Mutating a nanobody against an AlpA family phage regulatory protein

The target is an AlpA family phage regulatory protein from Limnohabitans, possibly a single domain of it: MKTNHQSAPALTPPPLTMKLLRLHGVEEKTGLKKSAIYAAMANKDDPFPAPVRIGARAVAWRLADVEAWIAGRTEARPQGGGK

The starting binder is a nanobody, numbered sequentially along its chain: QVQLVESGGGSVQAGGSLRLSCAASGNIFDVWNMGWFRQAPGKEREGVAALGVLLDFPYYADSVKGRFTVSLDNAKNTVYLQMNSLKPEDTALYYCAAGLSGSLVGILEPSKYDYWGQGTQVTVSA

Every structure and every judgment of binding here is a prediction drawn from a modeled interface, not a measurement.

The first variant puts leucine in place of Phe57, a residue of the binder's CDR2 loop that rests against Ser35 and Tyr38 on a target helix. The mutation is predicted to be deleterious. The model no longer places the binder with confidence, so the new contacts are unknown. Leucine keeps the hydrophobic character but not the flat ring, which may be what suits the surface at Tyr38.

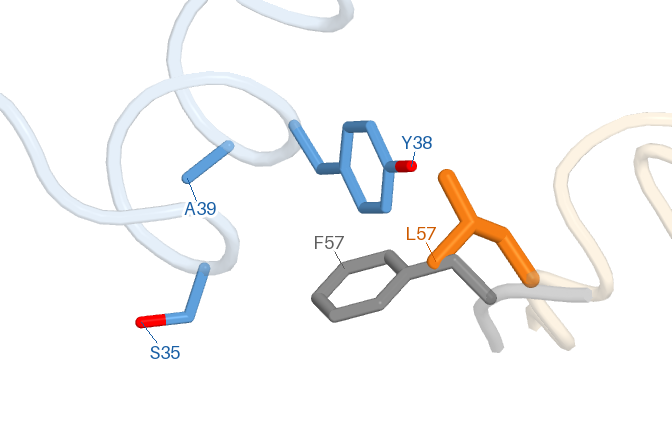
Leucine in place of Phe57 beside target Ser35, Tyr38 and Ala39, with the old side chain in gray, the new one in orange and target residues in blue. Here and below, any dashes link polar atoms that lie close in one sampled model; the text follows the consensus of the predictions, so the two can differ.

Glutamine in place of Phe57 brings a polar amide to the same contact with target Ser35 and Tyr38. This variant also scores below the starting design, again without a reliable pose. That both a nonpolar and a polar replacement fall short suggests that the ring itself matters.

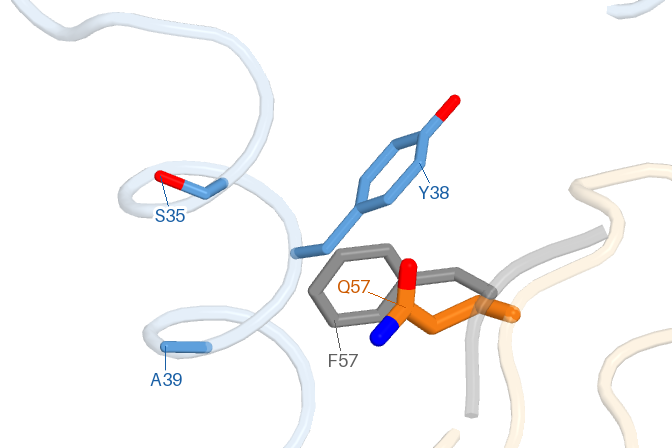
Glutamine in place of Phe57, with target Ser35, Tyr38 and Ala39.

In CDR3, Glu109 forms a salt bridge with target Lys44. Tyrosine in place of Glu109 is predicted to be neutral, and the glutamate stays. The tyrosine finds no lasting contact with the target, so the salt bridge appears dispensable. Ion pairs near solvent often contribute little, because water already satisfies both charges.

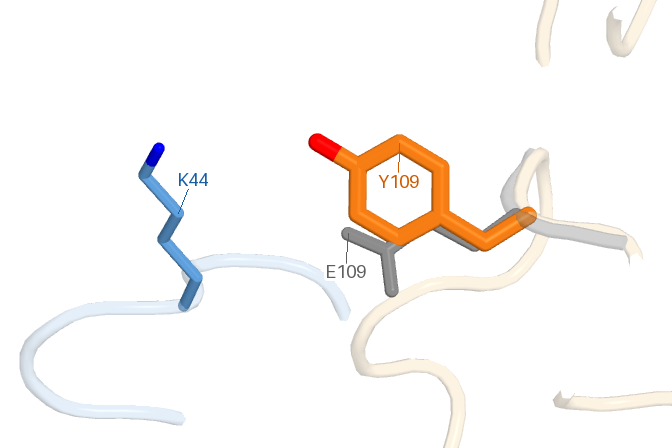
Tyrosine in place of Glu109, with target Lys44.

The next variant has glutamine in place of Leu55, a CDR2 residue lying against target Tyr38 and Met41. It is strongly disfavored by the calculation, and the docking becomes uncertain. The two side chains are similar in size, so polarity is the likely problem: an amide pressed against a nonpolar patch gives up its water and gains little in return.

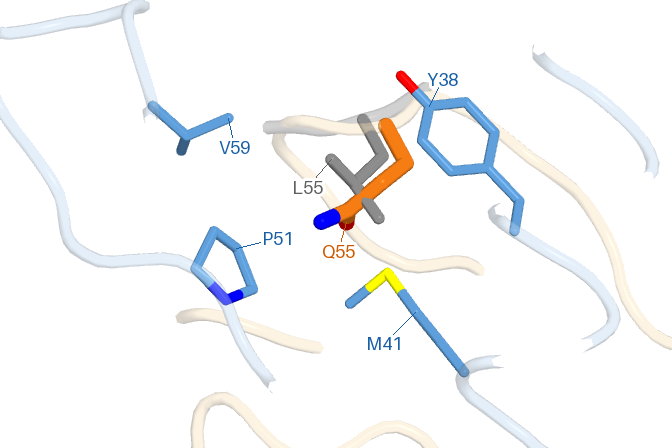
Glutamine in place of Leu55, with target Tyr38, Met41, Pro51 and Val59.

Gly102, in the binder's CDR3, only grazes target Ala50 and Pro51. With aspartate in place of Gly102, the design scores about level with the start, and the mutation is not kept. The aspartate grazes the same residues, suggesting that a charge can be accommodated here but has no partner.

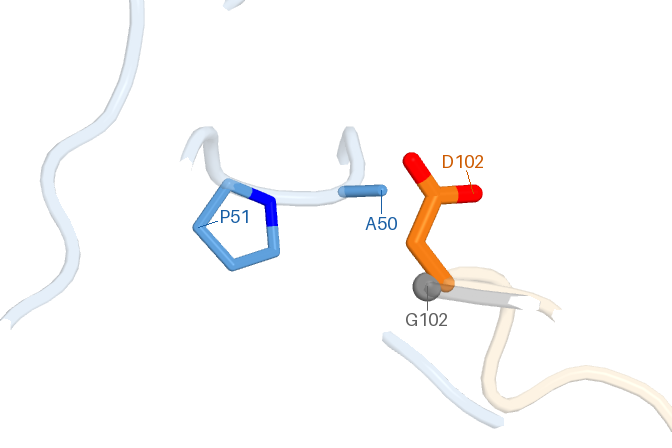
Aspartate in place of Gly102, with target Ala50 and Pro51.

Threonine in place of Leu55 shortens the side chain that meets target Tyr38 and Met41. The calculation disfavors it. Threonine still touches Tyr38 but no longer reaches Met41. Together with the glutamine result, this implies that the position needs both length and a nonpolar tip.

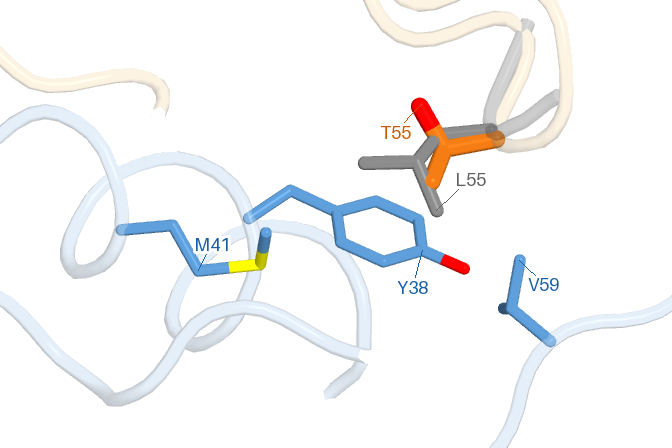
Threonine in place of Leu55, with target Tyr38, Met41 and Val59.

Alanine in place of Gly102 adds a methyl group where the binder brushes target Ala50 and Pro51. The mutation is predicted to be beneficial, and this variant becomes the best design so far. The alanine's own contact remains faint, but binder Leu55 now also packs against target Trp61. The gain may therefore be indirect, with alanine restricting a flexible backbone and helping the neighboring loops settle.

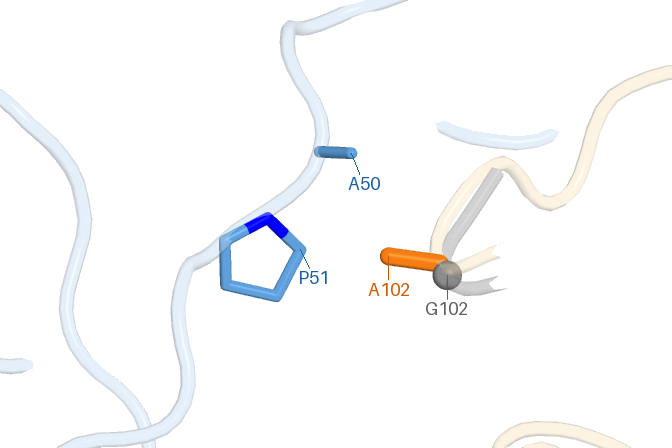
Alanine in place of Gly102, with target Ala50 and Pro51.

From that design, threonine in place of Ala102 enlarges the side chain sitting lightly by target Ala50 and Pro51. It scores below the alanine version. Threonine skims only Ala50, and binder Trp32 loses its packing against Pro51. Since aspartate was tolerated relative to glycine, size alone is an unlikely explanation; branching close to the backbone may disturb the local fit.

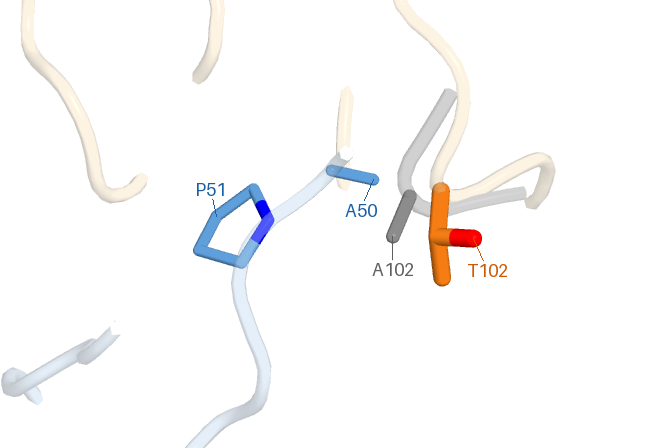
Threonine in place of Ala102, with target Ala50 and Pro51.

In the best design so far, Phe29 of CDR1 lies against target Arg53 and makes a backbone hydrogen bond to it. Tyrosine in place of Phe29 makes no appreciable difference to the prediction, and phenylalanine is retained. Both interactions survive, as expected when the ring and backbone are unchanged, and the added hydroxyl seems to offer nothing.

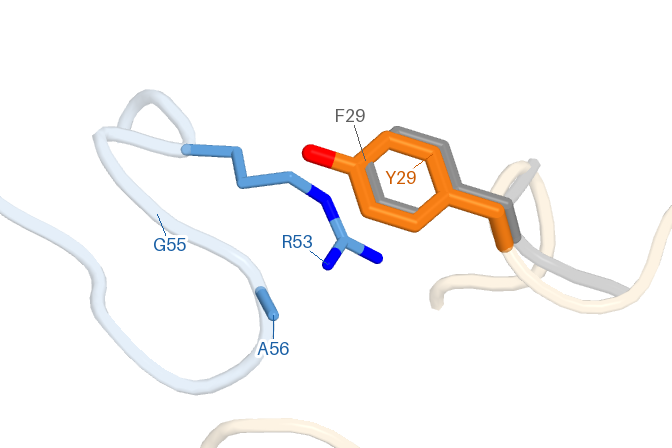
Tyrosine in place of Phe29, with target Arg53, Gly55 and Ala56.

Another variant carries tryptophan in place of Leu54, the CDR2 residue that packs against target Arg53, Arg57 and Val59. It is predicted to be deleterious. The tryptophan keeps Arg53 and Val59 but loses Arg57. Its large, rigid ring gains no new partner and probably fits the space less well than leucine.

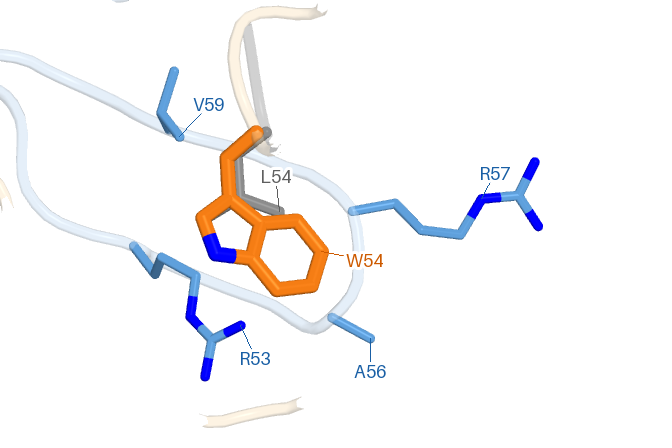
Tryptophan in place of Leu54, with target Arg53, Ala56, Arg57 and Val59.

Trp32 of CDR1 spreads across target Pro51, Val52, Arg53 and Val59, a surface formed mostly by strands. Leucine in place of Trp32 scores below the best design so far. Only a glancing contact with Arg53 remains. The broad indole apparently covers an area that a smaller hydrophobic side chain cannot span.

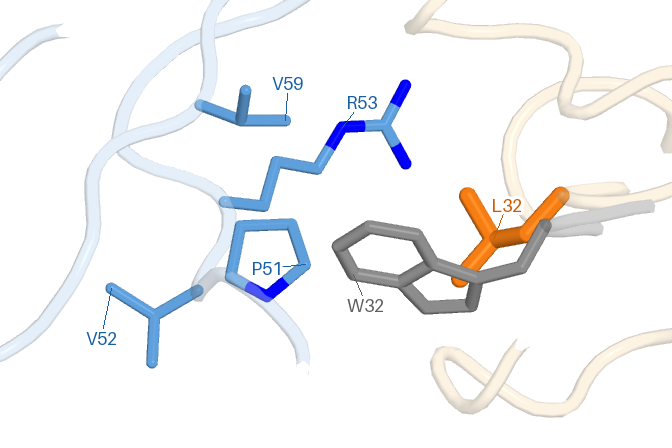
Leucine in place of Trp32, with target Pro51, Val52, Arg53 and Val59.

Threonine in place of Leu54 sets a small polar residue among target Arg53, Arg57 and Val59. This variant is disfavored by the calculation. The threonine hydrogen-bonds to Arg53 and still packs against Val59. Elsewhere in the binder, Val31 gains a backbone hydrogen bond to Arg53 and Leu55 reaches Val59, while Phe29 loses its packing on Arg53. The new contacts evidently do not repay the lost nonpolar packing around the arginines.

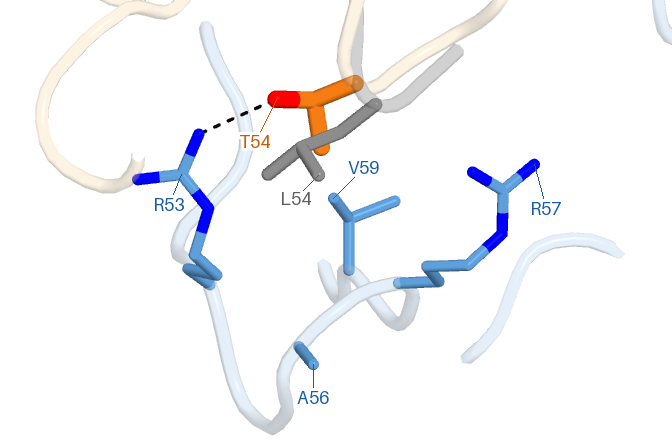
Threonine in place of Leu54, with target Arg53, Ala56, Arg57 and Val59.

Glutamine in place of Phe57 is now tried in the design carrying Ala102, again replacing the ring that rests on target Ser35 and Tyr38. It is predicted to be deleterious here too. This time the pose can be read: glutamine keeps contact with Tyr38 but not with Ser35, consistent with the ring covering more of the helix.

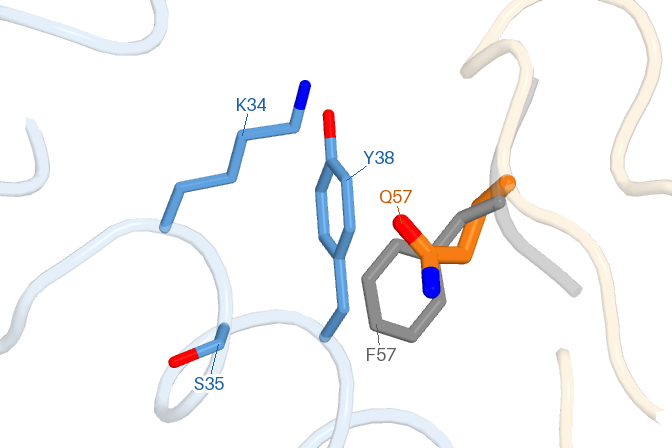
Glutamine in place of Phe57 in the Ala102 design, with target Lys34, Ser35 and Tyr38.

Glycine in place of Leu54 removes the side chain that meets target Arg53, Arg57 and Val59. The variant scores far below the best design so far. Glycine scarcely touches Arg57 and Val59, and the losses spread: binder Phe29 stops packing against target Arg53, Leu55 against Met41, and Tyr59 against Ala42. A backbone hydrogen bond from binder Val31 to Arg53 and a salt bridge from binder Asp56 to target Lys34 appear but do not compensate. Leucine, preferred over larger and smaller replacements alike, seems both to fill its site and to hold CDR2 in position.

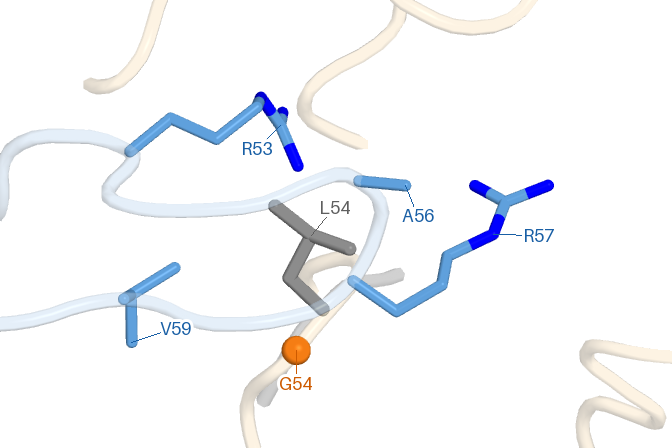
Glycine in place of Leu54, with target Arg53, Ala56, Arg57 and Val59.

Leu104 of CDR3 packs against Met41 and Ala42 on the target helix. Alanine in place of Leu104 is favored by the calculation and joins Ala102 in the best design so far. The alanine touches the same residues, so the contacts alone do not explain the gain. Possibly the loop passes so close to the helix that a methyl group suffices and leucine crowds it.

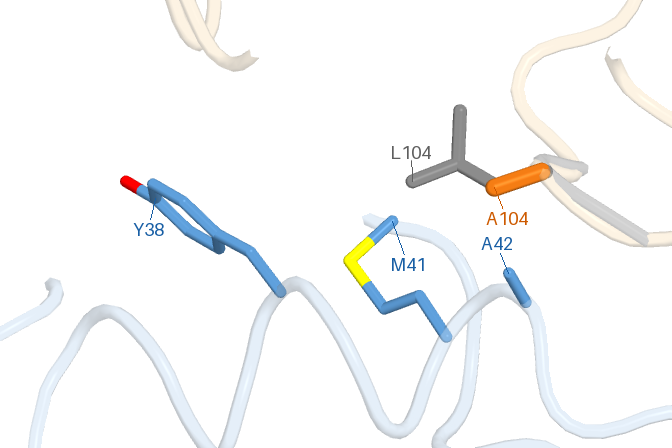
Alanine in place of Leu104, with target Tyr38, Met41 and Ala42.

Gly52, in the binder's CDR2, has no persistent contact with the target. Alanine in place of Gly52 scores above the best design so far and is kept. It makes no steady contact either, so any explanation is indirect. It may stiffen or support the loop that presents Leu54, Leu55 and Phe57.

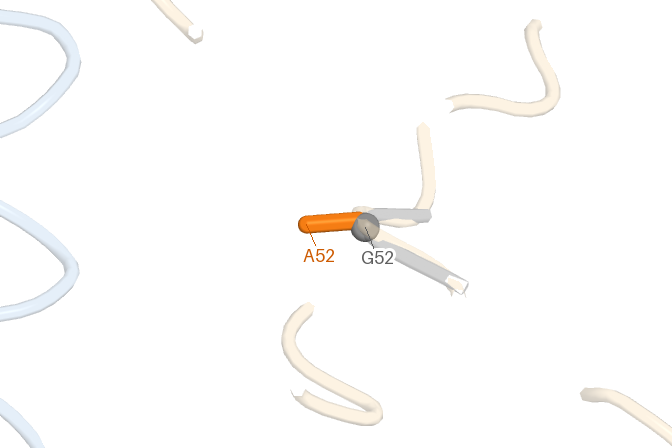
Alanine in place of Gly52, with no target residue near enough to be drawn.

The best design overall carries alanine in place of Gly52, Gly102 and Leu104. It scores far above the start, and its interface is predicted with confidence. Its sequence is: QVQLVESGGGSVQAGGSLRLSCAASGNIFDVWNMGWFRQAPGKEREGVAALAVLLDFPYYADSVKGRFTVSLDNAKNTVYLQMNSLKPEDTALYYCAAGLSASAVGILEPSKYDYWGQGTQVTVSA

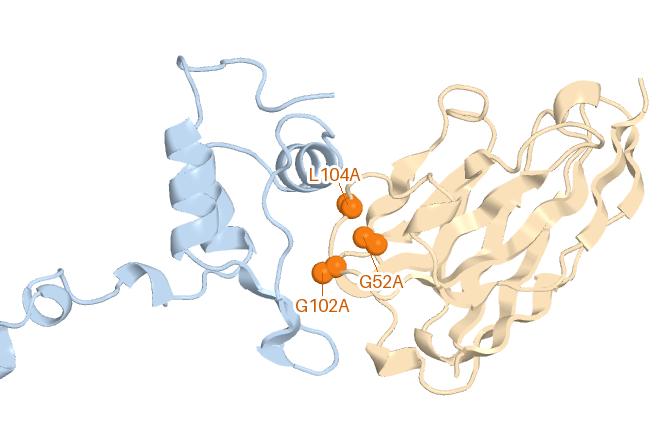
The final complex, with the target in pale blue, the binder in pale orange and the side chains that differ from the start as orange spheres.

Against this target, the predictions favor a largely nonpolar interface carried by four binder positions. Position 32 wants a broad aromatic ring over target Pro51, Val52, Arg53 and Val59, and position 54 a medium-sized aliphatic side chain against Arg53 and Val59. Position 55 wants a leucine-like reach to Tyr38, Met41 and Trp61, and position 57 a ring against Ser35 and Tyr38. Phenylalanine and tyrosine serve equally at position 29, and the salt bridge from Glu109 to target Lys44 appears optional. Binder Tyr59 and Asn74 hydrogen-bond to the backbone of target Tyr38 and to Arg57, respectively, and binder Val105 packs against Lys44 and Pro47, but their importance is untested.

Around this core, the calculation favors alanine, both in place of the glycines at 52 and 102 and at 104 beside the target helix. It disfavors smaller or polar side chains at the core positions, tryptophan at 54 and threonine at 102. Where new hydrogen bonds or salt bridges come at the expense of the core packing, the predictions favor keeping the packing.